# Mutating a nanobody against the DNAJB2 J domain

The target was the J domain of human DnaJ homolog subfamily B member 2, an Hsp70 co-chaperone. The site was a largely helical surface mixing aromatic and charged side chains, and the binder was a 125-residue nanobody.

Target sequence: ASYYEILDVPRSASADDIKKAYRRKALQWHPDKNPDNKEFAEKKFKEVAEAYEVLSDKHKREIYDRYGRE

Starting nanobody: DVQLVESGGGLVQPGGSLRLSCAASGFTFSSYTMGWFRQAPGKEREFIGAISRSGSFTYYAISERGRFTISRDNSKNTLYLQMNSLRPEDTAVYYCAARSERGFIGIFDDGYDYWGQGTLVTVSS

Here is the predicted structure of the unmutated complex.
């Protein structure tokens, strides 16, 4: 899945939209919110965090939009 | 008073290793998410990674994966950064930071409650 799909935002999403989506998704998958499924929640949290790390940085986002995940 | 004090920095040759420590006092260390950051001269502060309260969950910046390991010892109120395969580009002041995990949204933002004064790491032949 693309980083945009992981954050549930369109490819045209603004930086503010991306930050808001990250905050919502990070809270959803926080280990404390998922005590019965901690390993799965940690995996999802790492996916969300990685998507934000790339999409929140202008240069990393430009590279991602051009080449995808490498 | 809250204090975070980094130590273990110094001069190291390329390819070498260094273990940084961050001693915490004045707050309940085991209740905080901890992060490591660095700042090279003339550059913006850069996120290295973070570790959950218990130490069971770690996240590393994509660029740092494979060389650095974050750990913590809650009985000693100490955070660690093991750095291997050091390169001249790793020369920077390294900072630890503490963040309340209550309602925590992201490990990247500048909302960390407490910061250390930093320890200098110089990688040079």

All structures and outcomes were computed by comparing predicted interfaces, and none was measured. Residues were numbered sequentially along each chain, without an antibody numbering scheme.

In the starting model, the binder's CDR2 placed Arg53 against target Asp32, Phe57 against target Glu42, Phe45 and Lys46, and Tyr59 against target Lys46, Ala49, Glu50 and Glu53. Framework residues Ile62 and Arg65 met the same acidic patch as Tyr59, while CDR3 residues Ile105, Ile107 and Phe108 gathered around target Tyr22. Each mutant was built on the best design so far, called the template.

## CDR3 and the edge of CDR2

Ile105Phe replaced a binder residue that lay against target Arg23 and hydrogen-bonded through its backbone to target Tyr22. Applied to the template, it was predicted to disfavor binding and was dropped. No reliable pose emerged, so a poor fit for the larger, rigid ring remained only a guess.

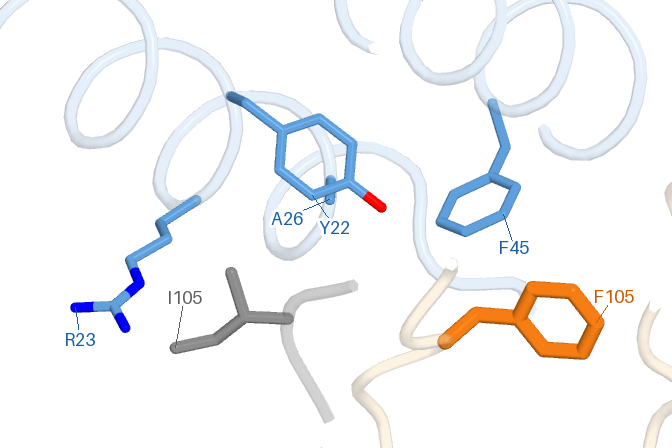
Ile105Phe laid onto the template's pose, with the old side chain in gray, the new one in orange, and target Tyr22, Arg23, Ala26 and Phe45 in blue. Throughout, dashed lines are the polar contacts of just the one model drawn; only those that persist from model to model count as bonds in the text.

Ser56Asp/Gly111Glu added acids at binder Ser56 in CDR2, which grazed target Glu42, and Gly111 in CDR3, which had no lasting contact. Modelled with the target, this mutant was seemingly a stronger binder, and it became the template. Asp56 had no steady partner and Glu111 only brushed target Tyr22, but the pose shifted. Binder Phe104 settled on target His30 and Pro31, and Ile107 on target Tyr22, while Phe108 left target Ala49 and Glu53. The gain may have come from this reseating of CDR3, and neither mutation could be credited alone.

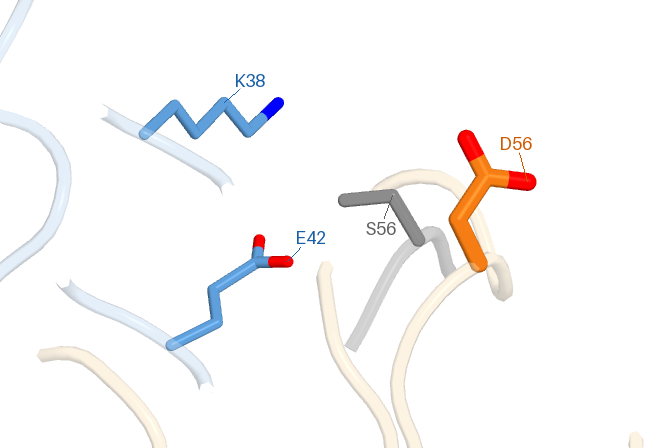
Ser56Asp beside target Lys38 and Glu42.

Phe104Ile/Ile105Phe swapped two CDR3 neighbours. Both now rested on target Phe45, with Phe104 also covering target His30 and Pro31. The mutant looked like a step backward in the prediction and was set aside. It could not be placed with confidence. Since the swap preserved composition, the location of the ring probably mattered more than total hydrophobicity.

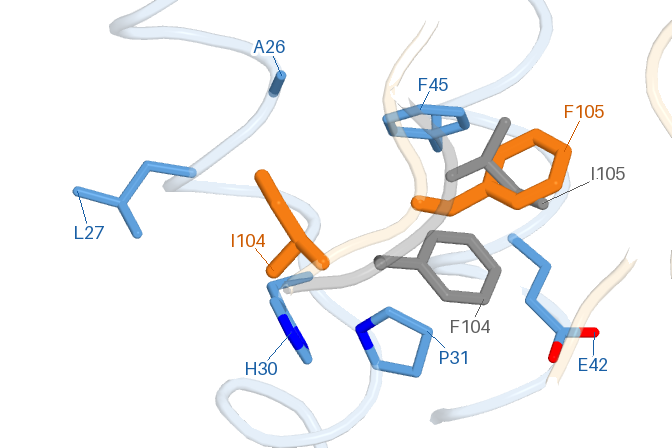
Phe104Ile/Ile105Phe laid onto the template's pose, near target His30, Pro31, Glu42 and Phe45.

Phe104Trp enlarged the ring lying on target His30, Pro31 and Phe45. On this template it was computed to be about binding-neutral, and Phe104 stayed. The indole touched the same residues, suggesting that its extra surface found little more to cover in this pose.

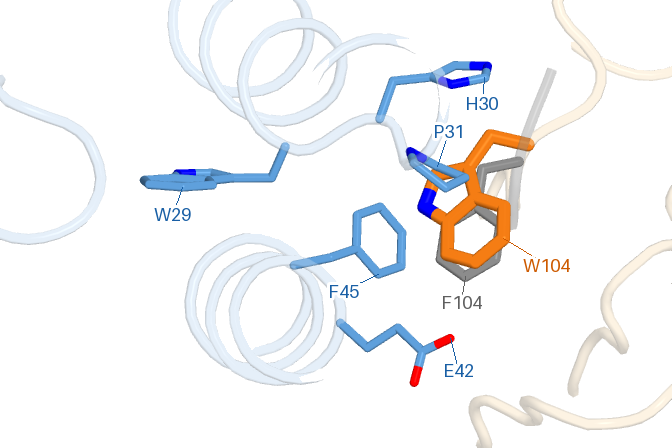
Phe104Trp among target Trp29, His30, Pro31, Glu42 and Phe45.

Asp109Glu lengthened a CDR3 acid that had no persistent contact with the target. In the modelled complex it seemed no different as a binder, and the template was unchanged. Glu109 found no partner either, and keeping the same charge outside the contact surface presumably altered little.

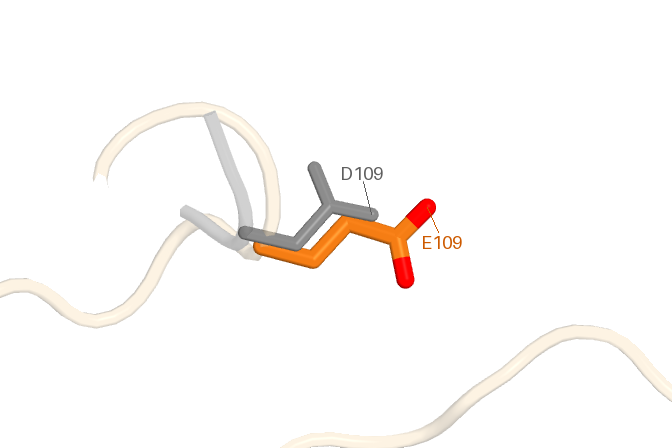
Asp109Glu, with no target residue near enough to draw.

## CDR3 along target Tyr22 and Phe45

Phe108Leu removed a binder ring that sat against target Lys19, Tyr22 and Tyr52. In the prediction it looked like an improvement, and it was carried forward. Leu108 kept those contacts and also reached target Arg23, while binder Tyr59 gained packing against target Glu53. A smaller, branched side chain may have fitted more easily between the tyrosines and the aliphatic stems of the basic residues.

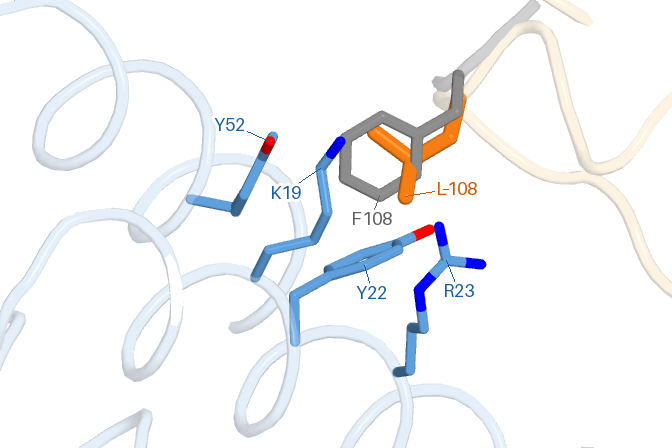
Phe108Leu against target Lys19, Tyr22, Arg23 and Tyr52.

Arg102Pro/Ile105Lys changed binder Arg102, whose backbone hydrogen-bonded to target His30, and Ile105, which leaned on target Phe45. Together they were predicted to disfavor binding strongly and were discarded. The model gave no dependable pose. Proline could have distorted the loop, and lysine would have brought charge to a nonpolar contact, but their effects could not be separated.

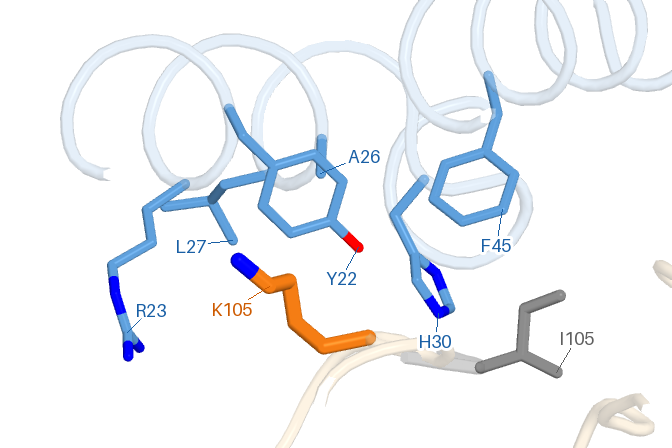
Ile105Lys near target Tyr22, Arg23, Ala26, Leu27, His30 and Phe45.

Ile105Phe was then made alone on the Leu108 template, where the isoleucine touched target Phe45. The modelled mutant was seemingly a far weaker binder and was not kept. Phe105 still lay against target Phe45, so the contacts did not explain the loss.

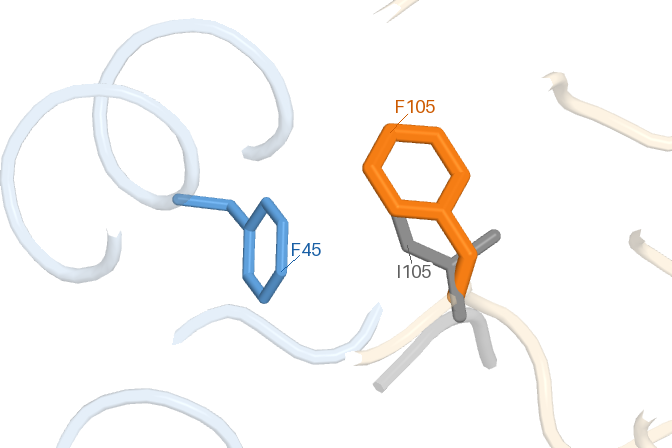
Ile105Phe beside target Phe45.

Ile107His altered a binder residue nestled against target Tyr22, Ala49 and Tyr52, with its backbone hydrogen-bonded to that Tyr22. It looked like a large step backward in predicted binding, and Ile107 stayed. His107 kept the same neighbours and a hydrogen bond to target Tyr22, and binder Asp110 gained a salt bridge to target Lys19. The cost of burying a polar imidazole in a hydrophobic patch may have outweighed these interactions.

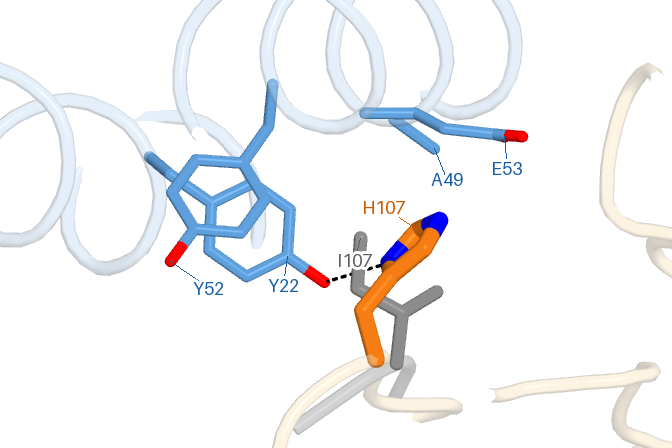
Ile107His among target Tyr22, Ala49, Tyr52 and Glu53.

## CDR3 from target His30 to Tyr52

Phe104Trp was tried on the Leu108 template, where Phe104 covered target His30, Pro31 and Phe45 and made a backbone hydrogen bond to that His30. Here the mutation was predicted to favor binding, and it joined the template. Trp104 hydrogen-bonded to the backbone of target Trp29 and lay against target Pro31, Lys38, Ala41, Glu42 and Phe45. Binder Glu101 and the backbone of Gly103 gained hydrogen bonds to target His30. The indole's broader face and NH donor likely accounted for the gain. Only Phe108Leu distinguished this template from the one where tryptophan was neutral, suggesting that it let the loop seat the larger ring differently.

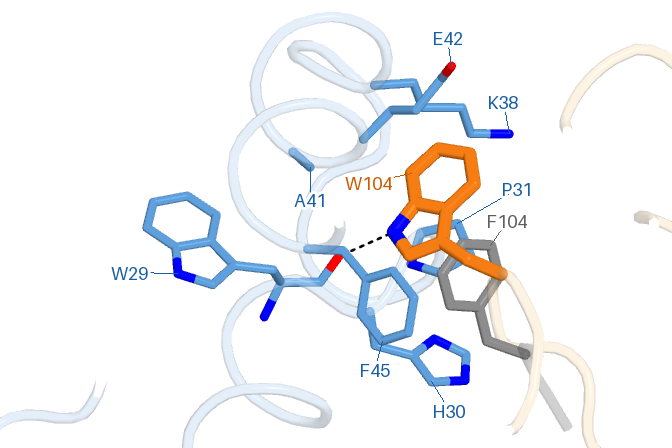
Phe104Trp with target Trp29, His30, Pro31, Lys38, Ala41, Glu42 and Phe45.

Ile107His was repeated with Trp104 in place, the isoleucine still touching target Tyr22, Ala49 and Tyr52. As modelled, it seemed a much weaker binder and was rejected. There was no trustworthy pose to inspect, but the result fitted a preference for a nonpolar side chain here.

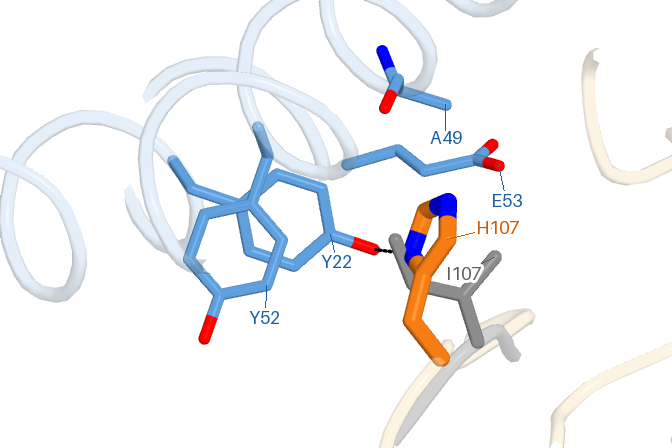
Ile107His near target Tyr22, Ala49, Tyr52 and Glu53.

Ser52Asn/Ile107His combined the change at that same patch with one at binder Ser52, a CDR2 residue without a stable contact. The prediction looked like a long step backward, and neither mutation was kept. Asn52 found no partner. His107 hydrogen-bonded to target Tyr22 and touched target Ala49 and Glu53, but no longer Tyr52. Binder Glu111 gained a salt bridge to target Arg23, and Trp104 met target His30, yet the hydrogen bonds from binder Glu101, Gly103 and Trp104 were lost. Histidine was the likelier cause, given its behaviour alone.

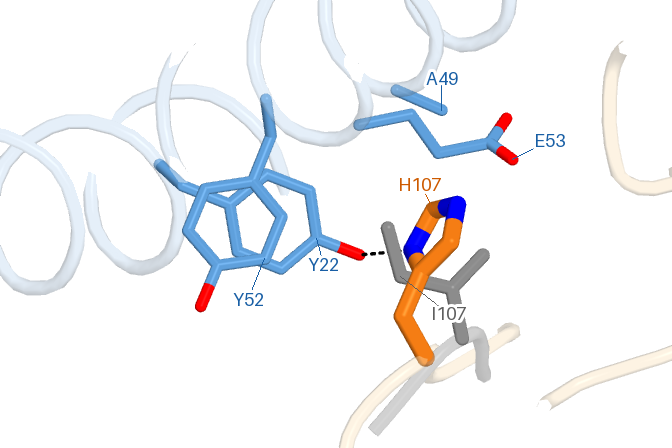
Ile107His in the double mutant, with target Tyr22, Ala49, Tyr52 and Glu53.

Trp104Asn/Glu111Lys replaced the indole spanning target Trp29 to Phe45 and reversed a charge that grazed target Tyr22. Applied to the template, the pair was predicted to disfavor binding heavily and was dropped. No convincing pose was found. Asparagine could hardly have covered the same surface as tryptophan, though the charge reversal may also have contributed.

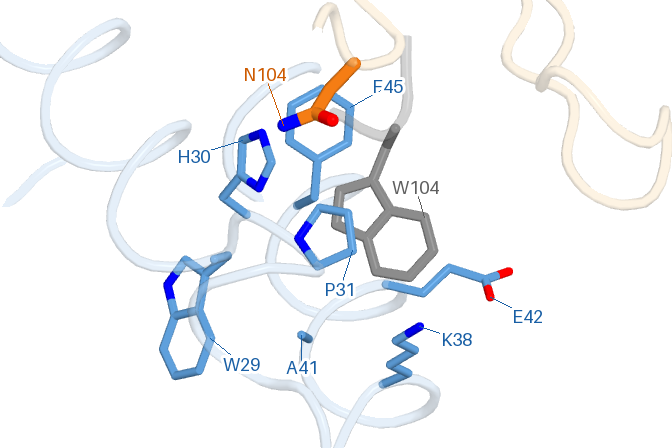
Trp104Asn laid onto the template's pose, near target Trp29, Pro31, Lys38, Glu42 and Phe45.

Ile105Phe was next placed beside Trp104, replacing the isoleucine on target Phe45. In the modelled complex it appeared a far weaker binder, and the template stood. Phe105 touched target His30 and Phe45 and made a backbone hydrogen bond to the histidine. Despite other new contacts, binder Trp104 lost its bond to target Trp29 and its packing against target Lys38, and Glu101 released target His30. The added ring seemed to push the tryptophan out of its seat, although that could not explain the losses on templates with Phe104.

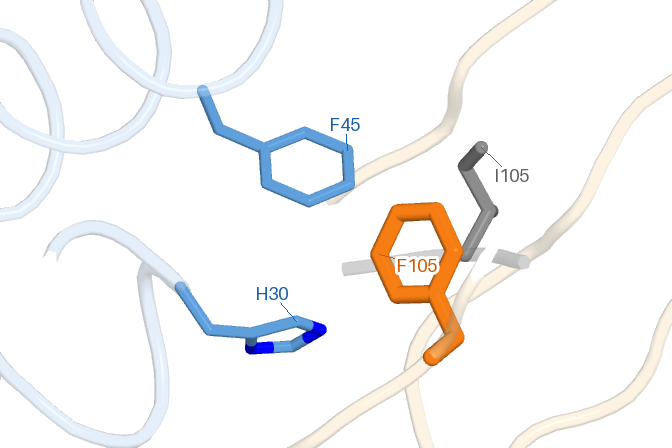
Ile105Phe with target His30 and Phe45.

Ile105Phe/Ile107His replaced both binder isoleucines, one on target Phe45 and the other on target Tyr22, Ala49 and Tyr52. The computed result looked like a major step backward, and both isoleucines stayed. The pose was unresolved, with no sign that either mutation compensated for the other.

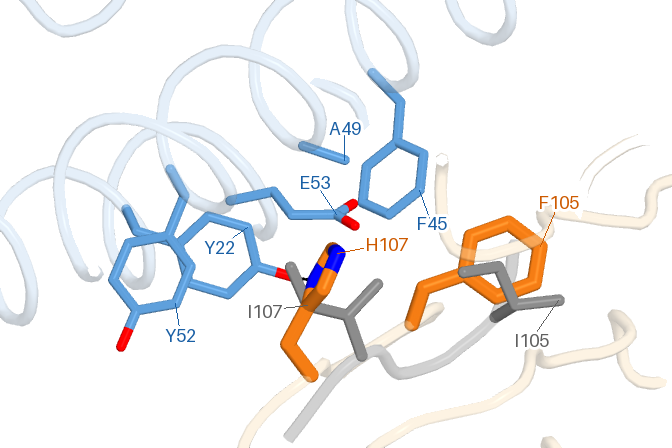
Ile105Phe/Ile107His near target Tyr22, Phe45, Ala49, Tyr52 and Glu53.

## The rim of the interface

Glu111Asn removed the charge from a binder residue that only skimmed target Tyr22. It was predicted to disfavor binding and was not adopted. Asn111 made no lasting contact, and the pose moved. Binder Arg53 and Asp56 formed salt bridges to target Asp32 and Lys38, respectively. However, binder Phe57 lost its packing with target Lys46, Tyr59 its packing with target Glu53, and Glu101 its bond to target His30. The glutamate may have helped orient the loop through longer-range attraction to target Lys19 and Arg23.

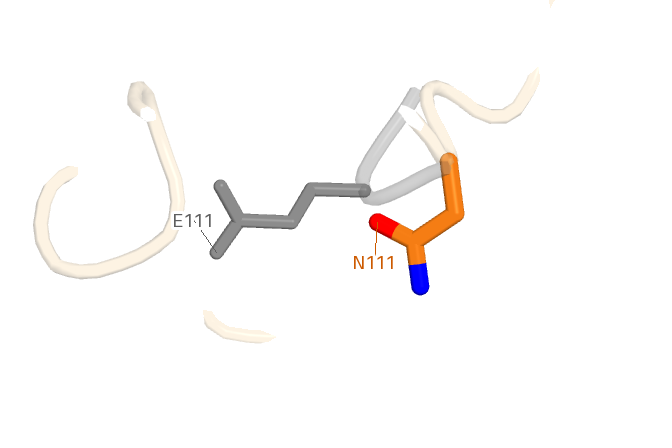
Glu111Asn, with the old binder laid onto the new pose and no target residue near enough to draw.

## The whole interface

The best design was Ser56Asp/Phe104Trp/Phe108Leu/Gly111Glu. It was predicted to bind far better than the start, with moderate confidence in the modelled interface.

Final nanobody: DVQLVESGGGLVQPGGSLRLSCAASGFTFSSYTMGWFRQAPGKEREFIGAISRSGDFTYYAISERGRFTISRDNSKNTLYLQMNSLRPEDTAVYYCAARSERGWIGILDDEYDYWGQGTLVTVSS

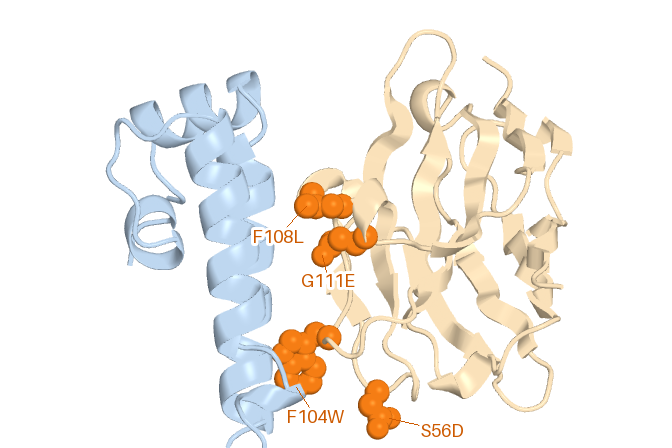
The final complex, with the target in pale blue, the binder in pale orange and the side chains that differ from the start as orange spheres.

The predictions favored a hydrophobic CDR3 with specific shapes at each position. Binder position 104 did best with tryptophan, covering target Pro31 and Phe45 and bonding to the backbone of target Trp29, but only once position 108 held leucine against target Lys19, Tyr22 and Tyr52. Isoleucine was preferred at 105, on target Phe45, and at 107, on target Tyr22, Ala49 and Tyr52.

Polar contacts surrounded this core. Binder Glu101 and Gly103 held target His30, Arg102 paired with target Asp32, and Asp110 with target Arg23. An acid was favored over asparagine at 111 despite scant contact. Binder Phe57, Tyr59, Ile62 and Arg65 supplied packing and polar bonds along the target helix from Glu42 to Glu53, though they were never varied.

The predictions argued against phenylalanine at 105 and histidine at 107 in every background tried, even when new hydrogen bonds or salt bridges appeared. Smaller residues at 104, proline at 102 and lysine at 105 or 111 also looked best avoided, although that evidence came only from double mutants.